Designing a minibinder against GlcG

The target is the GlcG protein from a Dehalococcoidia bacterium.

Target sequence: MIEQQTLGLAEAEKAVTAMTEEASKGGRPMSMAVVDAWGNLISFARMNGASPLTARMAINKAYTAASFGIDTRNVNQWFKDAGKDVAWYDDHRLTVIHGGVAIRTKEGTLVGAIGTSGRHEDEDEALALVGKKALEDDI

Starting binder sequence: NKKERKEAVEELKDIVRNFLGGVIRNGSVVFDTKEEIRKMFEKELKEIKKEAKKLGLSEEMEEYLEKMEKKFEKYLEKN

Folding the sequences together gives this model.
Amino acid sequence: MIEQQTLGLAEAEKAVTAMTEEASKGGRPMSMAVVDAWGNLISFARMNGASPLTARMAINKAYTAASFGIDTRNVNQWFKDAGKDVAWYDDHRLTVIHGGVAIRTKEGTLVGAIGTSGRHEDEDEALALVGKKALEDDI
Amino acid sequence: NKKERKEAVEELKDIVRNFLGGVIRNGSVVFDTKEEIRKMFEKELKEIKKEAKKLGLSEEMEEYLEKMEKKFEKYLEKN
Repeated sequence: MIEQQTLGLAEAEKAVTAMTEEASKGGRPMSMAVVDAWGNLISFARMNGASPLTARMAINKAYTAASFGIDTRNVNQWFKDAGKDVAWYDDHRLTVIHGGVAIRTKEGTLVGAIGTSGRHEDEDEALALVGKKALEDDI
Repeated sequence: NKKERKEAVEELKDIVRNFLGGVIRNGSVVFDTKEEIRKMFEKELKEIKKEAKKLGLSEEMEEYLEKMEKKFEKYLEKN
């Protein structure tokens, strides 16, 4: 029998609120997803006008970051460095596009992840980091 | 100011903690050899040390980075 610490609904909603507020300051509308330690969706927001593709991409980026336990930027570089293709892992939800961010406690426990989509991948990542920053006192 | 320095140090520590956590969790799922995993980890640490130096935070980061290097070496020893 094992126990696993994970983000809950309160943390997930706090992160989504912070990201929505930041994204509302200007630019193209976006989607935001927060997943638990197993990669399951807890909370999601799609801004008005954000395409359905951004919704799936935000969820998939969050899922990927939780699955690998590291940001999708790093997953991208790992596969390049290894000379491997993420498609070989036979999970169509996996994506190496930036914008997925792993969430760990200060003790290093993976508790979930955030994913965003709707702008350039580095802007998507910056928004996900806003969500992570909003949780700094909770993790 | 001191508050901004503290926040920058914590951000750099978070990057290292997250990277090492990912390596421990799935480094061997992606990479075939210990040597590949070591090269990848050393590359990331080099970039973090470079960023810390650029920000004038090398002293603040020194003890933490040594701790993380030891944790990484223990991981490689077991795998």

All structures and binding changes described here come from a computer model's assessment of each variant's interface, and none is measured.

1. Is replacing the binder's glutamate 36 with leucine bad news for predicted binding? Yes, it suffers relative to the starting design, which remains the reference. Position 36 lies in the binder's second helix, where neither side chain keeps a lasting contact with the target. The contacts therefore leave the decline unexplained.

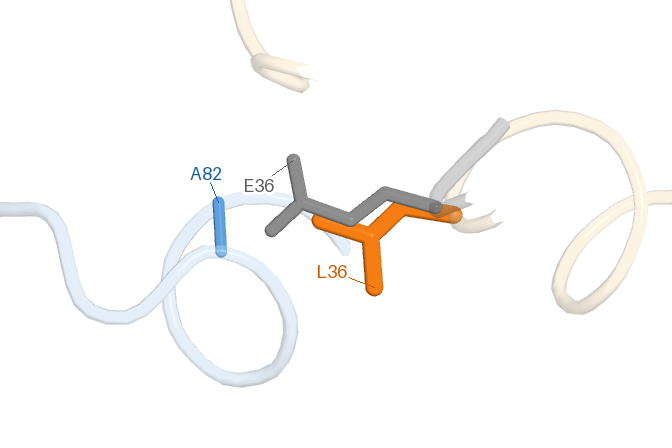
Glutamate 36 to leucine is shown with the target's Ala82, with the old side chain in gray, the new one in orange and target residues in blue. Each close-up shows one of several predicted models, with close polar atoms joined by dashes; the description keeps to bonds found in a majority of the models.

2. Does changing phenylalanine 19 to tyrosine make a better or a worse binder in the prediction? A better binder. From the binder's first helix, Phe19 rests against the target's Ile70 and Asn74. Tyr19 keeps that packing and also reaches the target's Trp78, both touching it and hydrogen bonding to it. The added hydroxyl seems to supply a polar contact without disturbing the fit of the ring. This design becomes the reference.

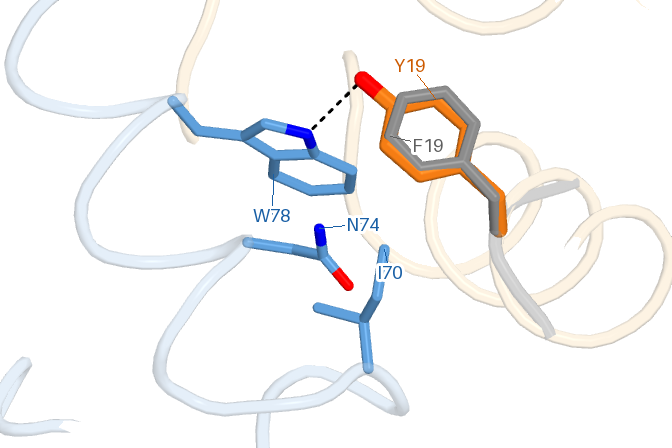
Phenylalanine 19 to tyrosine is shown with the target's Ile70, Asn74 and Trp78.

3. In the model, do valine 30 to isoleucine and phenylalanine 31 to glutamate together tighten or loosen the complex? They loosen it greatly, and neither is kept. Ile30, at the end of the first helix, preserves valine's packing against the target's Phe68, Trp78 and Phe79 and its backbone hydrogen bond to Lys84. In the following loop, Phe31 lies against the target's Trp78, Asp81 and Ala82, whereas Glu31 only grazes Ala82. The binder's Arg25 gains a hydrogen bond to the backbone of the target's Ser67. Trading a ring for an acid near Asp81 is a plausible cause of the drop, though the pairing prevents firm blame.

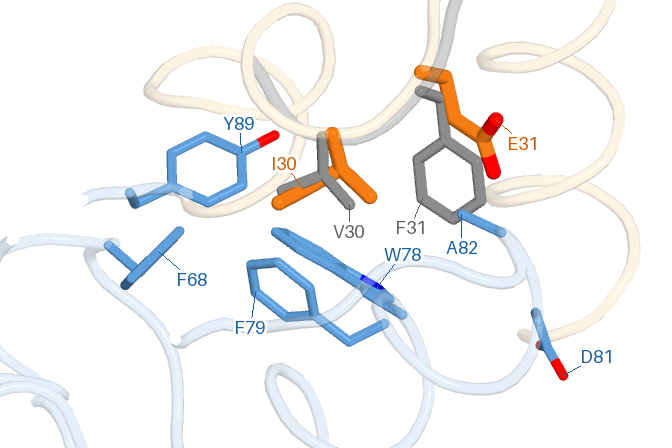
Valine 30 to isoleucine and phenylalanine 31 to glutamate are shown with the target's Phe68, Trp78, Phe79, Asp81, Ala82 and Tyr89.

4. If tyrosine 19 is changed to arginine and valine 30 to glutamine, would you expect a stronger or weaker binder? Much weaker, by prediction, so the reference stands. The model cannot place this variant on the target with confidence, leaving no new contacts to interpret. In the reference, both positions nestle against largely nonpolar target side chains, including Trp78. Flexible polar residues probably suit those surfaces poorly, but their separate effects are unknown.

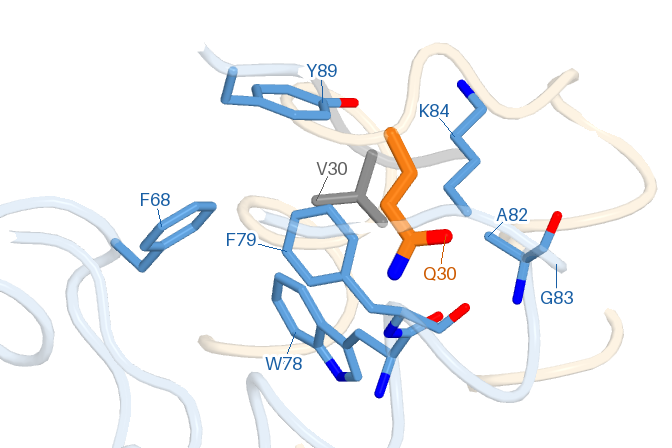
Valine 30 to glutamine is shown with the variant overlaid on the earlier design's pose, among the target's Phe68, Trp78, Phe79, Ala82, Gly83, Lys84 and Tyr89.

5. Is valine 29 to leucine bad news for binding in the model? Yes, predicted binding falls, and valine stays. Near the end of the first helix, Val29 packs against the target's Tyr89 and makes a backbone hydrogen bond to it. Leu29 retains the bond but loses the packing. Leucine branches one carbon farther from the backbone than valine, which may put its bulk in the wrong place for this ring.

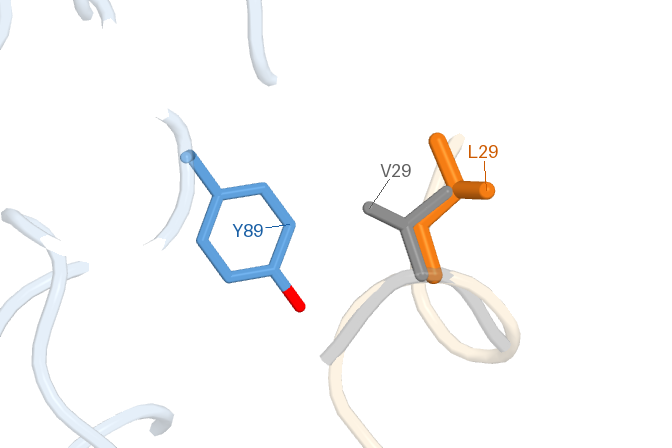
Valine 29 to leucine is shown with the target's Tyr89.

6. Does lysine 43 to arginine give a better or a worse binder, as modelled? Neither; it stays comparable. Both positively charged side chains reach from the second helix to form a salt bridge with the target's Asp81, so arginine appears to do the same job here. A salt bridge also appears between the binder's Glu11 and the target's Lys133, without a clear benefit. The reference keeps Lys43.

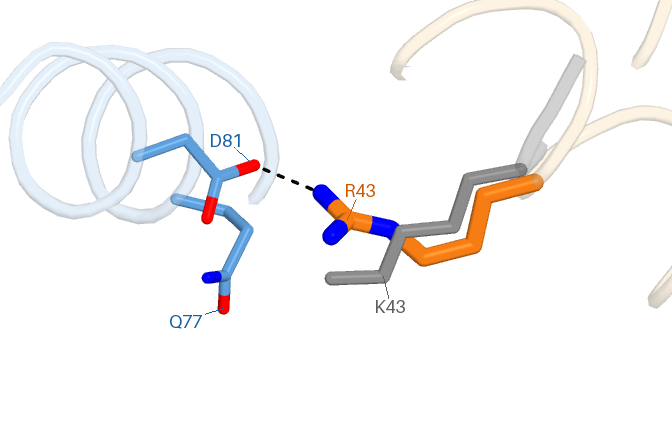
Lysine 43 to arginine is shown with the target's Gln77 and Asp81.

7. Does arginine 17 to glutamine tighten or loosen the computed complex? It loosens the complex, and the replacement is dropped. Arg17, in the first helix, lies along Lys106 and Gly108 in a target loop. Gln17 still touches Gly108, but exchanges the packing on Lys106 for a hydrogen bond to its backbone. That bond apparently does not make up for the surface covered by the longer side chain.

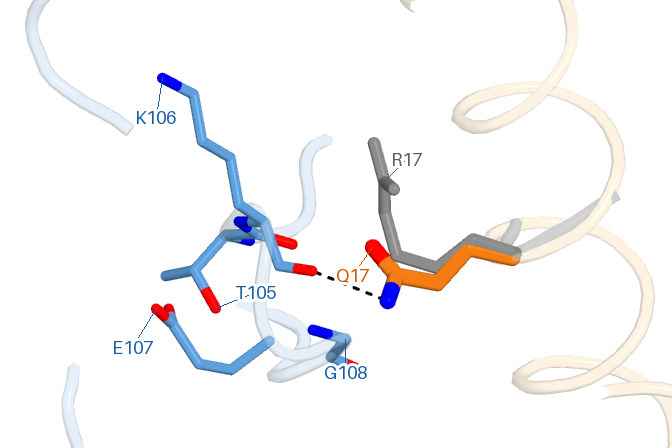
Arginine 17 to glutamine is shown with the target's Thr105, Lys106, Glu107 and Gly108.

8. With phenylalanine 31 changed to tyrosine, would you call the predicted binder stronger or weaker? Far weaker, so Phe31 stays. The new ring in the binder's loop still meets the target's Trp78, Asp81 and Ala82, and it adds a hydrogen bond to Asp81. Meanwhile, the binder's Lys43 loses its salt bridge to that same aspartate. The hydroxyl may be competing for Asp81 and displacing a more valuable partner.

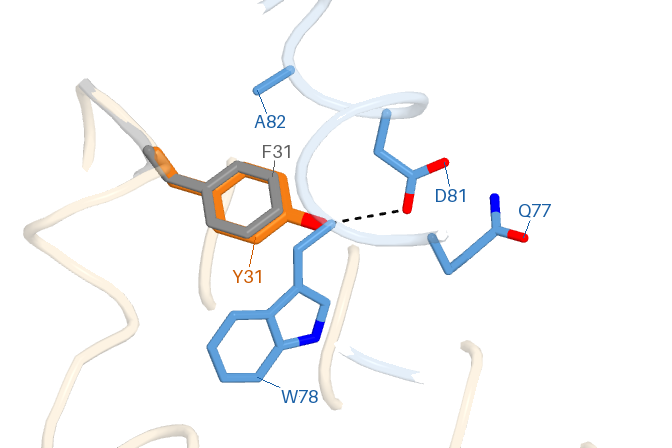
Phenylalanine 31 to tyrosine is shown with the target's Gln77, Trp78, Asp81 and Ala82.

9. Does glutamate 11 to aspartate spell bad news for modelled binding? No, the news is neutral, and the reference is unchanged. Glu11, in the first helix, only brushes the target's Lys133, while the shorter Asp11 forms a salt bridge with it. As in design 6, pairing with this lysine brings no clear gain, perhaps because water competes well for charges at the edge of an interface.

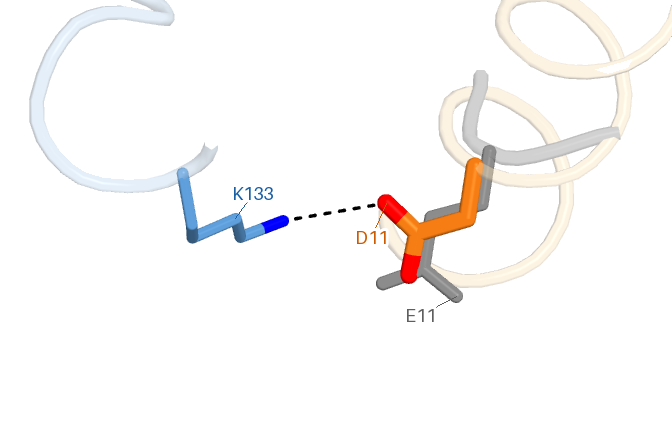
Glutamate 11 to aspartate is shown with the target's Lys133.

10. Do methionine 40 to isoleucine and lysine 43 to arginine together yield a better or a worse binder in the model? A better binder. Both sit in the second helix. Met40 touches the target's Trp78, and the branched Ile40 packs against Asp81 as well, while Arg43 maintains the salt bridge to Asp81. Since arginine alone makes little difference in design 6, the gain probably depends on isoleucine, either by itself or in concert with arginine. Both replacements enter the new reference.

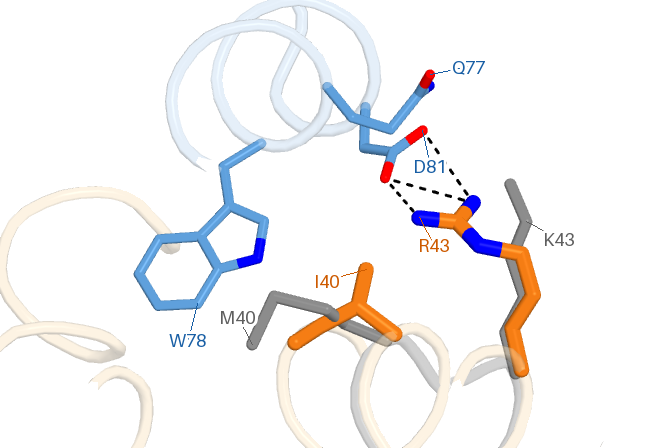
Methionine 40 to isoleucine and lysine 43 to arginine are shown with the target's Gln77, Trp78 and Asp81.

11. In the model, does arginine 43 to glutamine tighten or loosen the complex? It loosens it sharply, and Arg43 is retained. Uncharged Gln43 cannot form the salt bridge and makes only glancing contact with the target's Asp81. The binder's Tyr19 also stops packing against the target's Trp78. A positive charge at position 43 seems to help hold the binder against this target helix, with effects beyond its immediate partner.

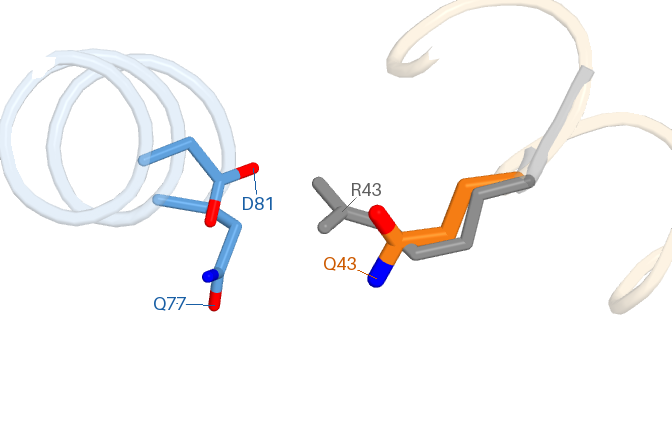
Arginine 43 to glutamine is shown with the target's Gln77 and Asp81.

12. Would arginine 25 to tyrosine be expected to leave a stronger or weaker binder? Neither; the prediction is comparable to before. In the reference, Arg25 extends from the first helix to the target's Leu110. Tyr25 keeps that contact and spreads onto Phe68 and Gly69. The contacts do not reveal why the broader packing brings no advantage, and arginine is carried forward.

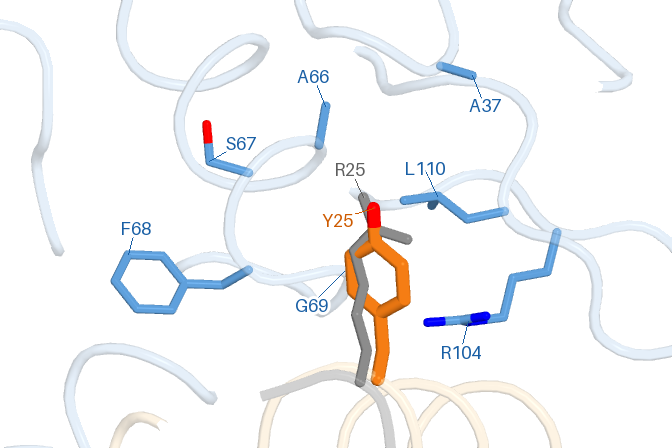
Arginine 25 to tyrosine is shown with the target's Ala37, Ala66, Ser67, Phe68, Gly69, Arg104 and Leu110.

13. Is asparagine 26 to alanine bad news for predicted binding? No, good news: it rises. Asn26, in the first helix, packs against the target's Phe68 and hydrogen bonds to the backbone of Ser67 and Phe68. Ala26 keeps only the packing. However, the binder's neighbouring Arg25 now bonds to the backbone of the target's Ala66 and Ser67 and leans on Phe68. The smaller side chain may give arginine room to settle, and alanine also generally favors a helix more than asparagine does. This design becomes the reference.

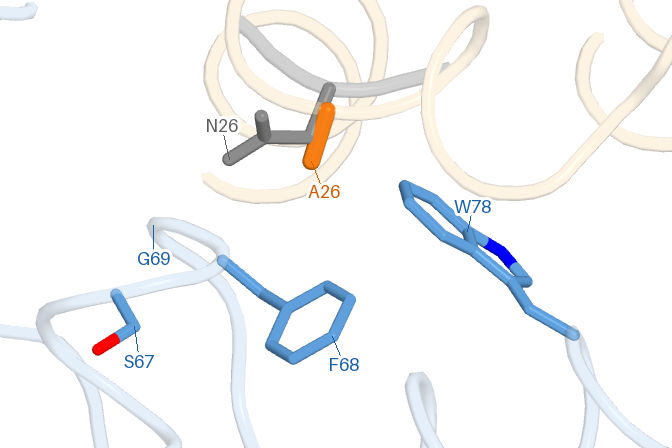
Asparagine 26 to alanine is shown with the target's Ser67, Phe68, Gly69 and Trp78.

14. Taken together, do glutamate 36 to serine and arginine 43 to leucine make the modelled binder better or worse? Much worse, and both are set aside. In the second helix, Glu36 has only a faint contact with the target's Ala82, while Arg43 pairs with Asp81. Neither Ser36 nor Leu43 stays in touch with the target. Losing the salt bridge fits the drop in design 11, but position 36 may contribute too, given design 1.

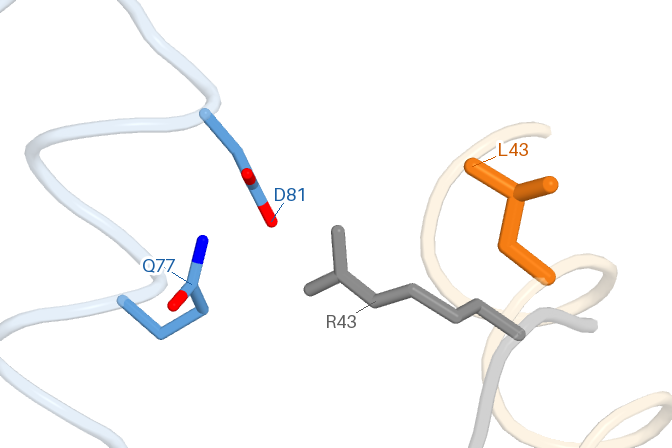
Arginine 43 to leucine is shown with the target's Gln77 and Asp81.

15. Do tyrosine 19 to tryptophan and valine 30 to tyrosine tighten or loosen the predicted complex? They loosen it greatly, so the reference holds. Trp19 touches the target's Ile70 but gives up Asn74 and Trp78. Tyr30 keeps Phe68, loses Trp78 and Phe79, and packs against Tyr89, with its backbone hydrogen bond moving from Lys84 to Tyr89. The binder's Asn18 also parts from the target's Arg104. The bulkier pair seems to force a different seating, though neither replacement can be singled out.

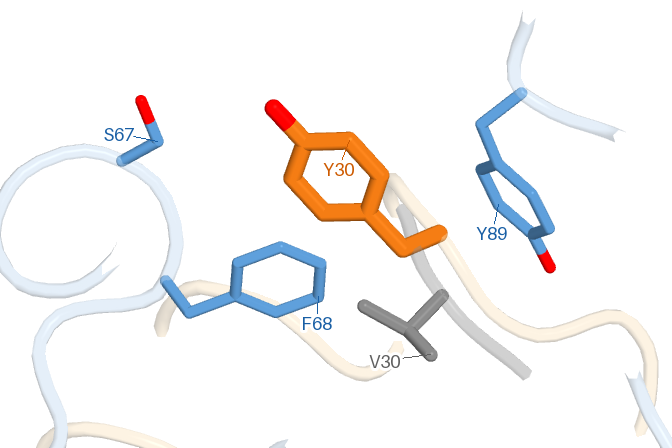
Valine 30 to tyrosine is shown with the old binder overlaid on the new pose, beside the target's Ser67, Phe68 and Tyr89.

16. With glutamate 7 changed to isoleucine and valine 29 to isoleucine, is the binder predicted to be stronger or weaker? Neither; it is much as before, and the reference is unchanged. Early in the first helix, Ile7 loses glutamate's marginal contact with the target's Lys133. Ile29 preserves both the packing and the backbone hydrogen bond with the target's Tyr89. Isoleucine branches close to the backbone as valine does, which may explain why it keeps the packing that leucine loses.

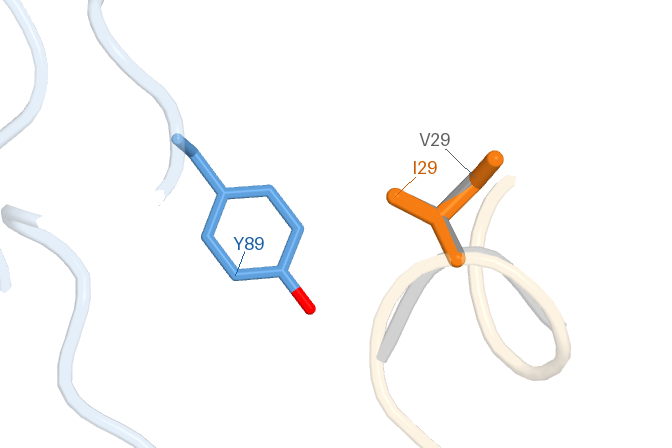
Valine 29 to isoleucine is shown with the target's Tyr89.

17. Are glutamate 7 to lysine and valine 29 to isoleucine bad news for computed binding? No, the result is neutral, and neither is adopted. Ile29 again maintains valine's contacts with the target's Tyr89. Lys7 puts a positive charge near the target's Lys133, yet the design shows no clear penalty. These flexible side chains may simply be well screened by water.

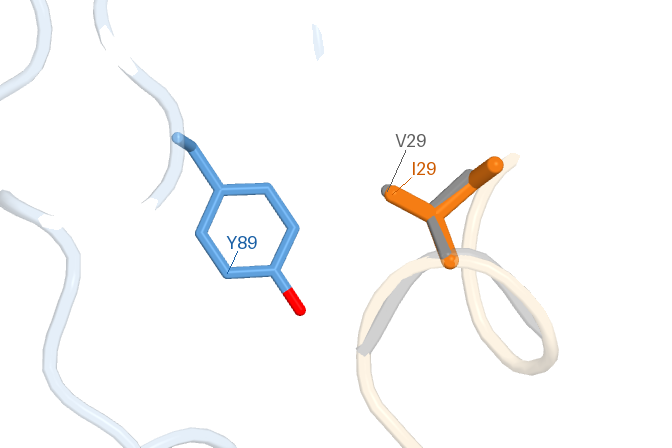
Valine 29 to isoleucine is shown beside the target's Tyr89.

18. Does glutamate 7 to glutamine alone produce a better or a worse binder in the prediction? Neither; it remains comparable, and Glu7 stays. Like glutamate, Gln7 just skims the target's Lys133. Together with designs 16 and 17, this suggests that the charge at binder position 7 matters little.

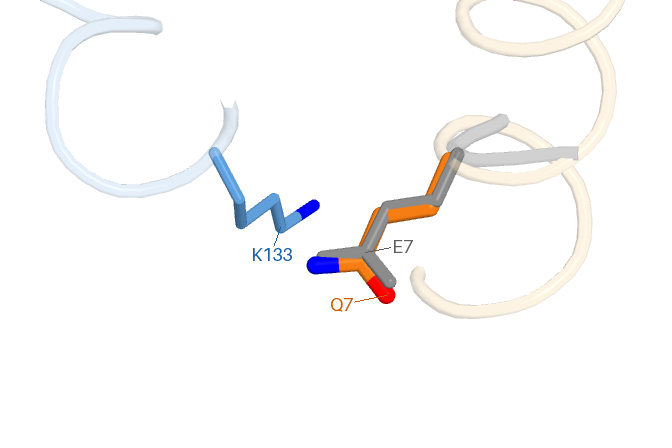
Glutamate 7 to glutamine is shown with the target's Lys133.

19. In the model, do phenylalanine 31 to tyrosine and arginine 43 to lysine tighten or loosen the complex? They loosen it, and neither is kept. Tyr31 retains the packing of phenylalanine and hydrogen bonds to the target's Asp81, while Lys43 fails to hold arginine's salt bridge to that residue. The binder's Ile40 also loses Asp81, and its Asn18 loses the target's Arg104. The pattern echoes design 8 and again suggests competition for the aspartate, although the replacements are not separated here.

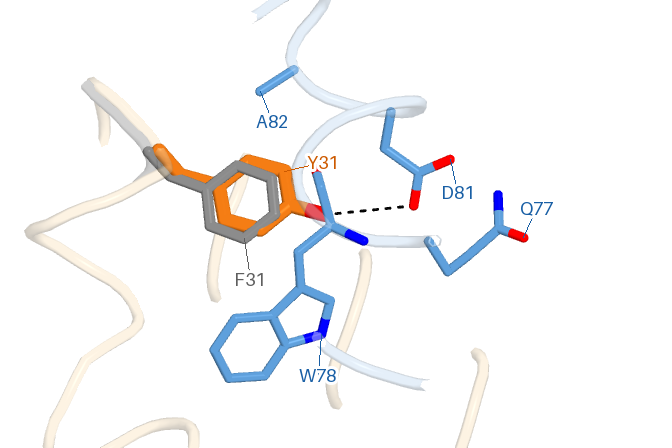
Phenylalanine 31 to tyrosine is shown with the target's Gln77, Trp78, Asp81 and Ala82.

The best design overall is design 13, which carries phenylalanine 19 to tyrosine, asparagine 26 to alanine, methionine 40 to isoleucine and lysine 43 to arginine. Its interface is modelled with confidence, and its predicted binding is far better than that of the starting design.

Final binder sequence: NKKERKEAVEELKDIVRNYLGGVIRAGSVVFDTKEEIRKIFERELKEIKKEAKKLGLSEEMEEYLEKMEKKFEKYLEKN

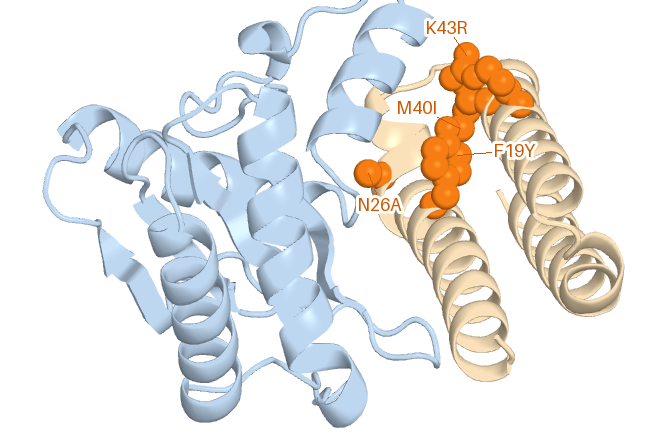
The whole final complex is shown with the target in pale blue, the binder in pale orange and the side chains that differ from the start as orange spheres.

The predictions favor a binder that fits closely around the target's Trp78 and Phe68. The binder's Tyr19, Val23, Val30, Phe31 and Ile40 all meet Trp78. Position 19 does best with tyrosine, which both packs and hydrogen bonds, and position 31 with the plain ring of phenylalanine. Small Ala26 suits Phe68 and lets Arg25 reach the target's backbone. Against the target's Tyr89, position 29 favors valine and appears to tolerate isoleucine.

The predictions also favor a positive side chain at binder position 43 for the target's Asp81, and long Arg17 along the Lys106 loop. The binder's Asp14 and Asp32 pair with the target's Lys132 and Lys84, and its Asn18 and Gly21 bond to Arg104, but none of these is varied. Positions 7 and 11, near the target's Lys133, offer little to gain.

The modelled results argue against an uncharged residue at binder position 43, tyrosine at 31, glutamine at 17 and leucine at 29 or 36. They also discourage making positions 19 and 30 bulkier or strongly polar, and placing an acid at 31, although those changes are seen only in pairs. Above all, they favor judging a new hydrogen bond by what it displaces as well as by what it adds.